# Antibody substitutions against a helix-turn-helix transcriptional regulator

The target is a helix-turn-helix transcriptional regulator from Lactobacillales: MNKYRVAELRKKRGWTQEVLAEKANITVRTIQRIENGTDVSLDTLASISNALLVPVSELFERIDEEAKEVEIMDMSKTAYSTEI

The starting antibody Fv, numbered sequentially along each chain: VH: EVQLQESGPSLVKPSQTLSLTCSVTGDSITNDDWSWIRKFPGNKLEYMGYISDNGNTYYHPSLKSRISITRDTSKNQYYLQLNSVTTEDTATYYCASDSGDVWGAGTTVTVSS VL: DIVLTQSPATLSVTPGDSVSLSCRASQSVDSDLHWYQQKSHESPRLLIKYANELNSGIPSRFSGSGSGTDFTLSINSVETEDFGMYFCQQVYFMPLTFGGGTKLEIK

Folding the sequences together gives this model.
């Protein structure tokens, strides 16, 4: 499972989960689940990255470059599938 | 076991304020988010809003001008107030955990002159 | 507001049949969709959360699938206790919204 830096980036801005949820136009419950490691769609990650004003790649934990690239590619496959 | 029970009047006149209480047992209301949902005649469910573990609120936009959700942590209760009711507010009102895992039994409120 | 369209409106079956109930969202709600059962004179009972997570205490004959806009509740071998109303709920956008329901009734 991937890890997301959403809580870290939110806290640096002094935002509550409620503030991030409002800015991303997503429920607070969904933000809570993401911060607890639940996988979500690329569209959801894009909404969060736009609210935080960072590229989506910055939402992933720094592990190693190969693992990070694999997770991003998997998210791209999901986004491609939902275009239909 | 967490349990919820609604209480309040079953009949309210038009233009009056509907006031309901949800009594929560088995957990502190400061440990979760709590919502009000209503079911209209014809089986239509409407999410009305919630009060969070911190006491922050959210209200359905169509109700925002006349709804209030509050709590009393010392009594472990949270409340619905709906001002200026009309016959269109006739429904069964439920309190529930916002996750949907626990619901009260529901209380039917009729708005009629 | 996100509109959830449930179909069919009514489903008449014999106990032992396997059935599928549909819920379609007006726009993607990711996997943030719950399923409830409500029998006459009872409060709703959470069956499935987040599209496919079986809630504690719910029989394994219930299952959920789907993501995005198209969701399915499946009941493998309907039992007499399963007849009643079924509602989907999206929990991705505020306000939270419910579908119009599917009535599962005995044939």
């Amino acid at each position: 499972m991937n890890k997301y830096r959403v809580a870290e980036l939110r806290k640096k801005r002094g935002w509550t989960q409620e503030v991030l949820a409002e800015k991303a136009n997503i429920t607070v419950r969904t933000i809570q689940r993401i911060e607890n490691g639940t996988d979500v769609s690329l569209d959801t990650l894009a909404s969060i990255s736009n609210a935080l004003l960072v590229p989506v790649s910055e939402l992933f934990e720094r592990i190693d470059e190969e693992a990070k690239e694999v997770e991003i590619m998997d998210m791209s496959k999901t986004a491609y599938s939902t275009e239909i | 076991e967490v349990q919820l029970q609604e209480s309040g009047p079953s009949l309210v006149k038009p233009s009056q304020t509907l006031s309901l209480t949800c009594s929560v047992t088995g957990d502190s209301i400061t440990n979760d988010d709590w919502s009000w949902i209503r079911k209209f005649p014809g089986n239509k469910l409407e999410y009305m809003g919630y009060i969070s573990d911190n006491g922050n609120t959210y209200y359905h936009p169509s109700l925002k001008s006349r709804i209030s959700i509050t709590r009393d942590t010392s009594k472990n209760q949270y409340y619905l107030q709906l001002n200026s009711v009309t016959t269109e507010d006739t429904a069964t009102y439920y309190c529930a955990s916002d996750s949907g895992d626990v619901w009260g039994a529901g209380t039917t409120v009729t708005v009629s002159s | 507001d996100i509109v959830l369209t449930q179909s069919p409106a009514t489903l008449s079956v014999t106990p032992g049949d396997s059935v599928s109930l549909s819920c379609r969202a007006s726009q993607s709600v990711d996997s943030d969709l719950h399923w409830y059962q409500q029998k006459s004179h009872e409060s709703p009972r959470l069956l499935i959360k987040y599209a496919n997570e079986l809630n504690s205490g719910i029989p394994s004959r219930f299952s959920g699938s789907g993501s995005g806009t198209d969701f399915t509740l499946s009941i493998n071998s309907v039992e007499t206790e399963d007849f009643g109303m079924y509602f989907c709920q999206q929990v991705y956008f505020m306000p939270l919204t419910f579908g119009g329901g599917t009535k599962l009734e005995i044939k």

Every structure here is computed, and each verdict on binding is a prediction drawn from those structures rather than a measurement.

## The light-chain loops

Light-chain Y50, in CDR-L2, rests against target R33. Would swapping the starting design, our first baseline, for the Y50K mutant improve predicted binding?

Prediction: No, it is a large setback. The mutant cannot be placed reliably on the target. Lysine removes the ring and brings positive charge near an arginine, and either could be costly.

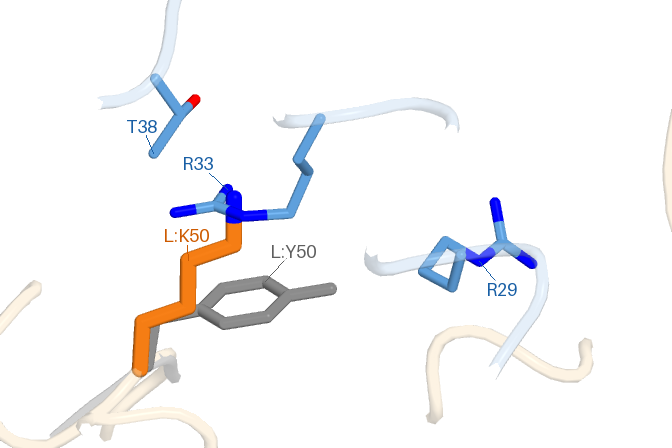
Light-chain Y50K, overlaid on the earlier pose near target R29, R33 and T38, with the old side chain gray, the new one orange and target residues blue. Here and below, any dashes link polar atoms that lie close in one sampled model; only those that persist from model to model count as bonds in the text.

Light-chain D30, in CDR-L1, lies against target S41 and hydrogen-bonds to its backbone and to the S41 and T44 side chains. Is predicted binding impaired by D30Y?

Prediction: Yes, severely, and no convincing complex emerges. A bulky tyrosine probably cannot reproduce the bonds that a compact carboxylate accepts here.

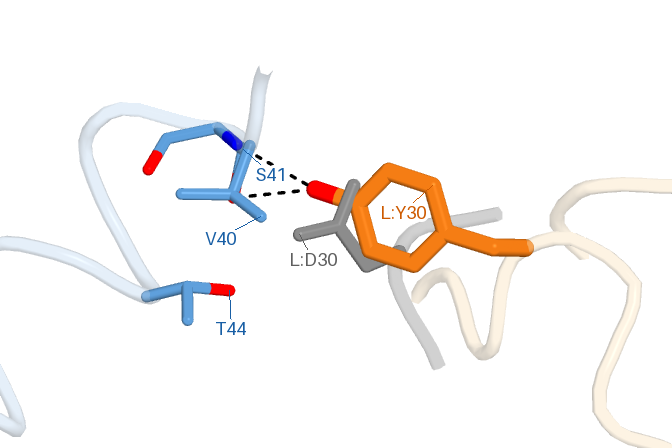
Light-chain D30Y with target V40, S41 and T44.

Light-chain F93, in CDR-L3, touches target N25. Should F93L be considered a gain-of-binding mutant?

Prediction: No, it loses binding, and its position on the target is uncertain. Leucine may cover N25 less well than the ring while offering no polar bond in return.

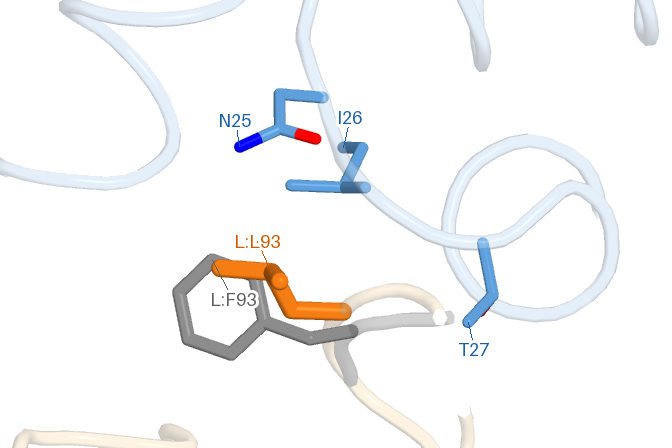
Light-chain F93L with target N25, I26 and T27.

Light-chain Y50F keeps the ring that meets target R33 but removes its hydroxyl. Does it make the modelled association less stable?

Prediction: Yes, much less stable, with no dependable binding arrangement. A ring alone appears insufficient, although tyrosine's contact with R33 does not reveal why the hydroxyl matters.

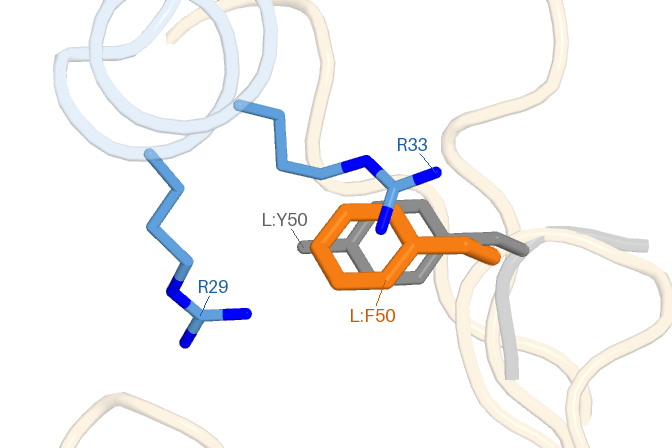
Light-chain Y50F with target R29 and R33.

Light-chain V91, in CDR-L3, hydrogen-bonds to target T27 through its own backbone. What is the expected affinity change for V91W?

Prediction: A large decrease. The mutant finds no well-defined placement, perhaps because tryptophan crowds the interface or distorts the loop.

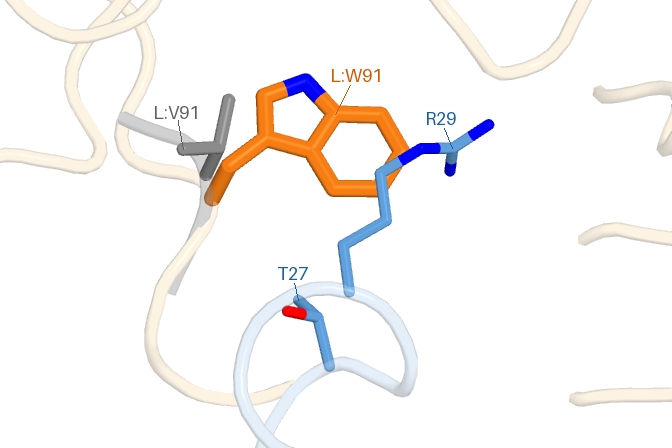
Light-chain V91W with target T27 and R29.

Light-chain V91A instead shrinks the residue whose backbone meets target T27. How does its predicted binding compare with the baseline's?

Prediction: It binds comparably, and valine stays. Alanine preserves the backbone hydrogen bond, suggesting that this position mainly needs a side chain small enough to fit.

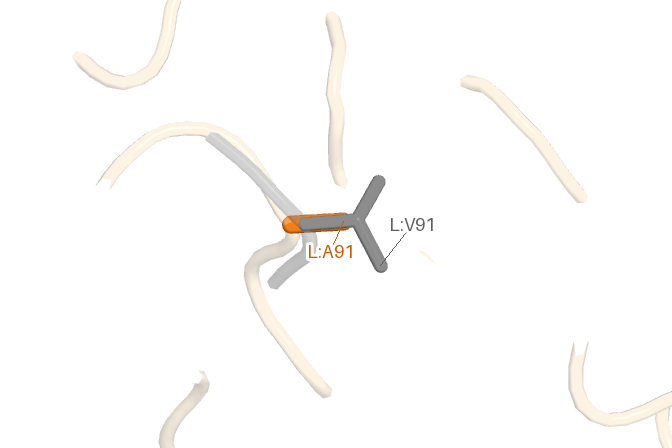
Light-chain V91A, with no target residue close enough to be drawn.

Light-chain Y50S trades the ring against target R33 for a short hydroxyl-bearing side chain. Would adopting it improve predicted binding?

Prediction: No, it is a major setback, leaving the complex poorly defined. Read alongside Y50F, this suggests that neither ring nor hydroxyl is enough alone.

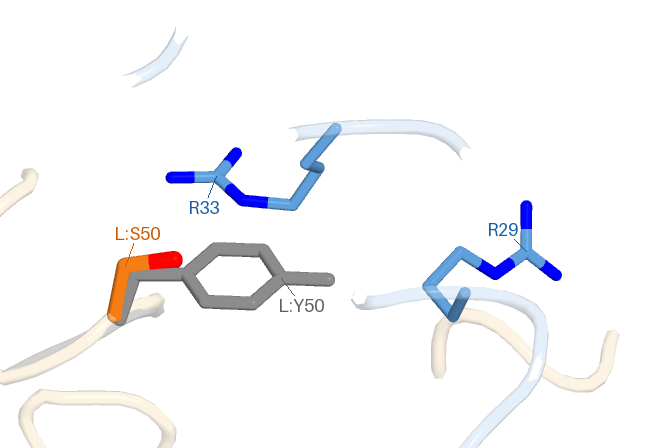
Light-chain Y50S, overlaid on the earlier pose near target R29 and R33.

## The CDR1 carboxylates

Heavy-chain D33 forms a salt bridge with target R29, while light-chain D30 hydrogen-bonds to target S41 and T44. Is predicted binding impaired by heavy-chain D33T/light-chain D30S?

Prediction: Yes, heavily. No trustworthy complex is obtained. Threonine cannot form the salt bridge and serine may fall short of aspartate's partners, but the loss cannot be assigned to either substitution.

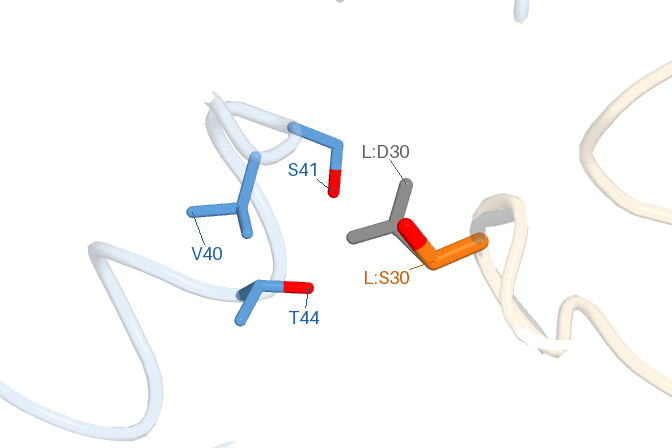
The light-chain D30S substitution, overlaid on the earlier pose near target V40, S41 and T44.

Light-chain D32 hydrogen-bonds to target T30. Should D32E be considered a gain-of-binding mutant?

Prediction: Yes, it gains a great deal and becomes the baseline. Glutamate keeps the hydrogen bond, lies against target T30 and R33, and forms a salt bridge with R33. Light-chain D30 also gains contact with target V40. The extra methylene probably lets the same charge reach the arginine.

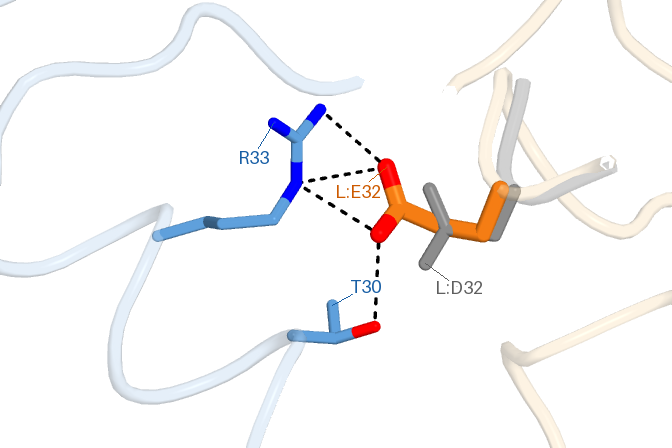
Light-chain D32E with target T30 and R33.

Light-chain E32 now links target T30 and R33. Does E32L make the modelled association less stable?

Prediction: Yes, far less stable, and the docking becomes unreliable. Leucine supplies bulk but neither a hydrogen bond nor a salt bridge, so glutamate's value likely depends on its carboxylate.

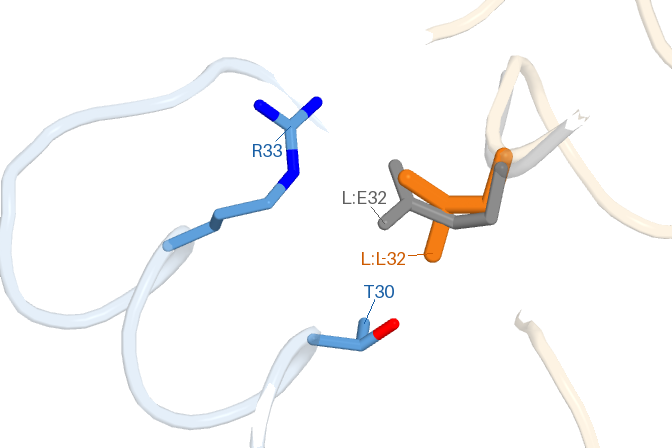
Light-chain E32L, overlaid on the earlier pose near target T30 and R33.

## The heavy-chain CDR3 loop

Heavy-chain D98 and S99 only graze target R29. What is the expected affinity change for D98Y/S99D?

Prediction: An increase, and both substitutions join the baseline. Both new side chains lie against R29, and D99 forms a salt bridge with it. Heavy-chain D32 also recovers the bridge to R29 that it had in the starting design. A ring beside a carboxylate plausibly suits arginine's flat, charged end, though neither substitution is tested alone.

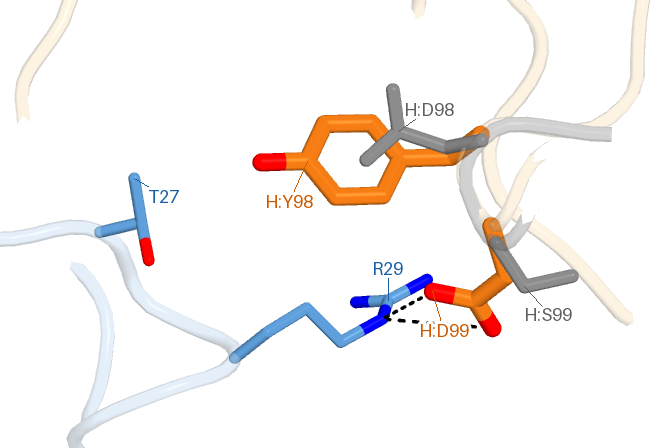
Heavy-chain D98Y/S99D with target T27 and R29.

## The CDR2 loops

Heavy-chain S52 makes only glancing contact with target E18, and light-chain Y50 rests on target R33. Following heavy-chain S52N/light-chain Y50L, how does predicted binding compare with the baseline's?

Prediction: It binds much worse. N52 hydrogen-bonds to E18 and L50 still touches R33, but light-chain E53 loses its salt bridge to R33 and light-chain D30 loses contact with target V40. Earlier mutants make the missing tyrosine a likely cause, although the effect of S52N alone is unknown.

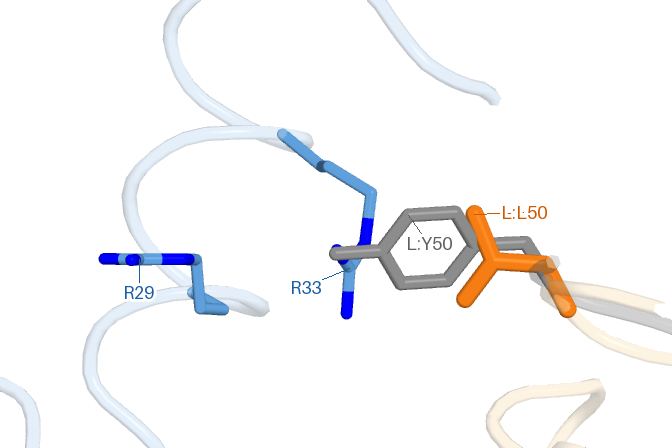
The light-chain Y50L substitution with target R29 and R33.

Light-chain Y50M offers target R33 a flexible side chain in place of the ring it touches. Would swapping the baseline for this mutant improve predicted binding?

Prediction: No, it is a large setback, with no credible placement on the target. Even with the added salt bridges elsewhere, the interface seems to need tyrosine's particular shape and chemistry.

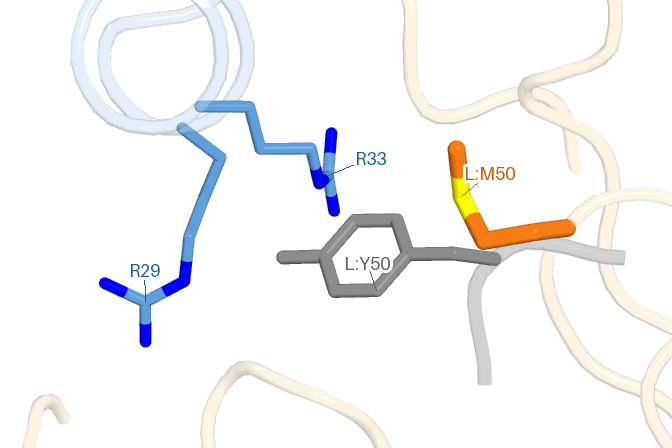
Light-chain Y50M with target R29 and R33.

## Light-chain contacts from target N25 to T44

Light-chain Y92 lies against target I26, T30 and T44, hydrogen-bonds to T44, and pairs backbone to backbone with target T27. Is predicted binding impaired by Y92N?

Prediction: No, it is preserved, and the baseline keeps tyrosine. Asparagine loses the ring's packing but retains the bonds to T27 and T44 and adds a bond to T30. Nearby, the light-chain V91 backbone bonds to T30, F93 touches I26, and M94 pairs backbones with target N25. However, light-chain E32 loses its hold on T30, and light-chain E53 its bridge to target R33. The gains and losses apparently cancel.

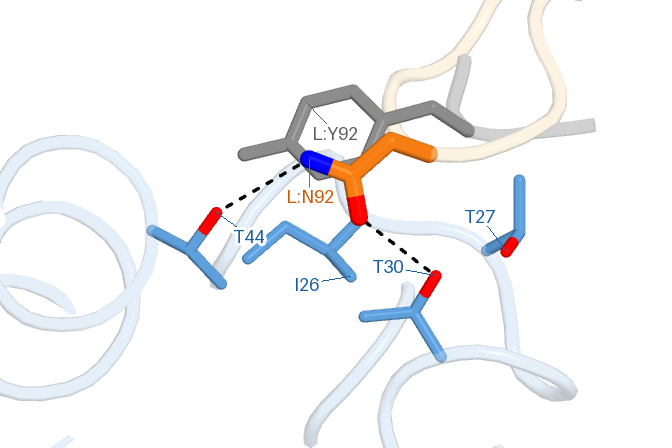
Light-chain Y92N with target I26, T27, T30 and T44.

Light-chain D30 touches target V40 and hydrogen-bonds to target S41 and T44, while light-chain Y50 meets target R33. Should D30E/Y50N be considered a gain-of-binding mutant?

Prediction: No, it loses binding by a wide margin. E30 keeps aspartate's contacts and also lies against S41, and N50 still touches R33, so the contacts do not explain the drop. Losing tyrosine is again a plausible cause, but D30E is not tested separately.

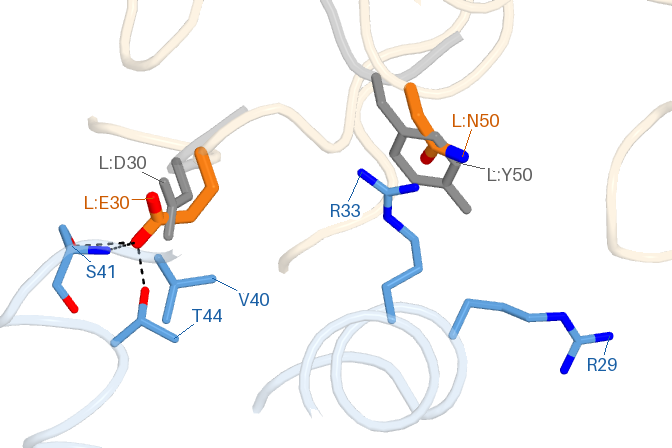
Light-chain D30E/Y50N with target R29, R33, V40, S41 and T44.

In the current baseline, light-chain F93 only brushes target N25 and T27. Does F93Q make the modelled association less stable?

Prediction: No, it becomes more stable, and Q93 enters the baseline. Glutamine settles against N25 and hydrogen-bonds to its backbone. Its amide likely supplies a polar partner that neither phenylalanine nor leucine can offer.

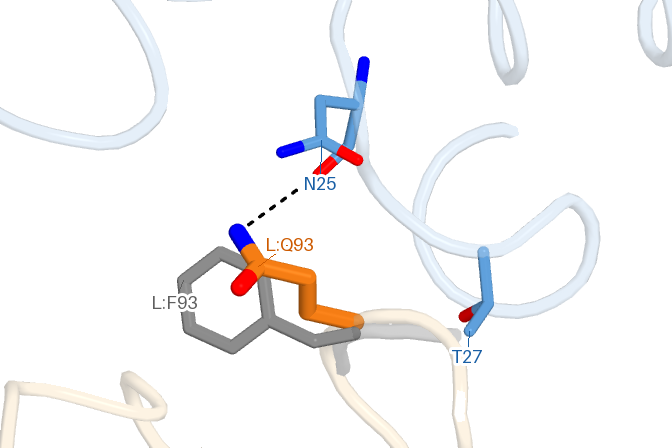
Light-chain F93Q with target N25 and T27.

Light-chain Q93 now touches target N25 and bonds to its backbone. What is the expected affinity change for Q93D?

Prediction: A large decrease, with the complex left uncertain. Aspartate is shorter, charged and unable to donate a side-chain hydrogen bond, so polarity alone seems insufficient.

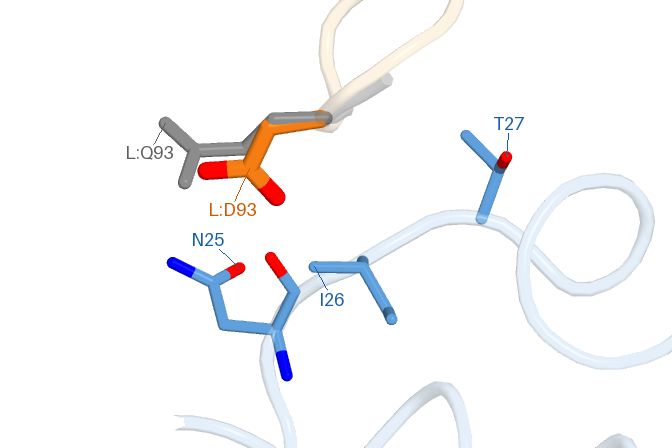
Light-chain Q93D, overlaid on the earlier pose near target N25, I26 and T27.

## What the target wants from a binder

The best design combines heavy-chain D98Y/S99D with light-chain D32E/F93Q. It has a confidently modelled interface and is predicted to bind far better than the starting antibody.

Its sequence: VH: EVQLQESGPSLVKPSQTLSLTCSVTGDSITNDDWSWIRKFPGNKLEYMGYISDNGNTYYHPSLKSRISITRDTSKNQYYLQLNSVTTEDTATYYCASYDGDVWGAGTTVTVSS VL: DIVLTQSPATLSVTPGDSVSLSCRASQSVDSELHWYQQKSHESPRLLIKYANELNSGIPSRFSGSGSGTDFTLSINSVETEDFGMYFCQQVYQMPLTFGGGTKLEIK

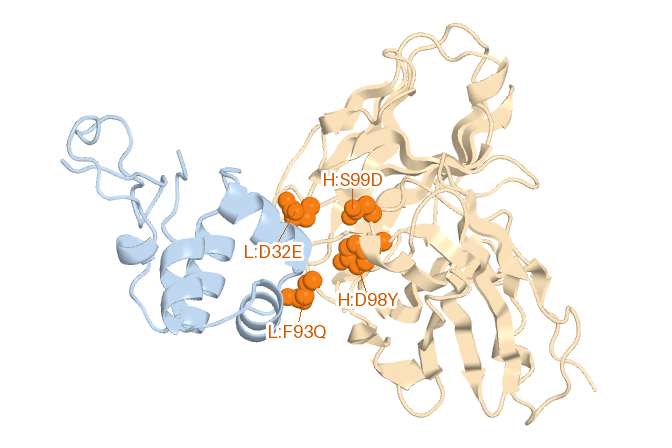
The whole final complex, with the target pale blue, the binder pale orange and side chains that differ from the start shown as orange spheres.

The predictions favor meeting target R29 and R33 with carboxylates and a tyrosine each. R29 takes salt bridges from heavy-chain D32, D33 and D99, with Y98 alongside. R33 pairs with light-chain E32 and E53 and rests against Y50. Glutamate is preferred to aspartate or leucine at light-chain 32, and every mutant lacking Y50 fares far worse, even the one with phenylalanine.

Around target S41 and T44, the predictions favor keeping light-chain D30 as a compact hydrogen-bond acceptor. Target T27 is held by the light-chain backbone at positions 91 and 92, with M94 against it. Position 91 accepts valine or alanine, and position 92 tyrosine or asparagine. At light-chain 93, glutamine's long, neutral amide suits the backbone of target N25.

The changes to avoid are replacing light-chain Y50, putting a large ring at light-chain 30 or 91, making light-chain 32 hydrophobic, and placing leucine or aspartate at light-chain 93.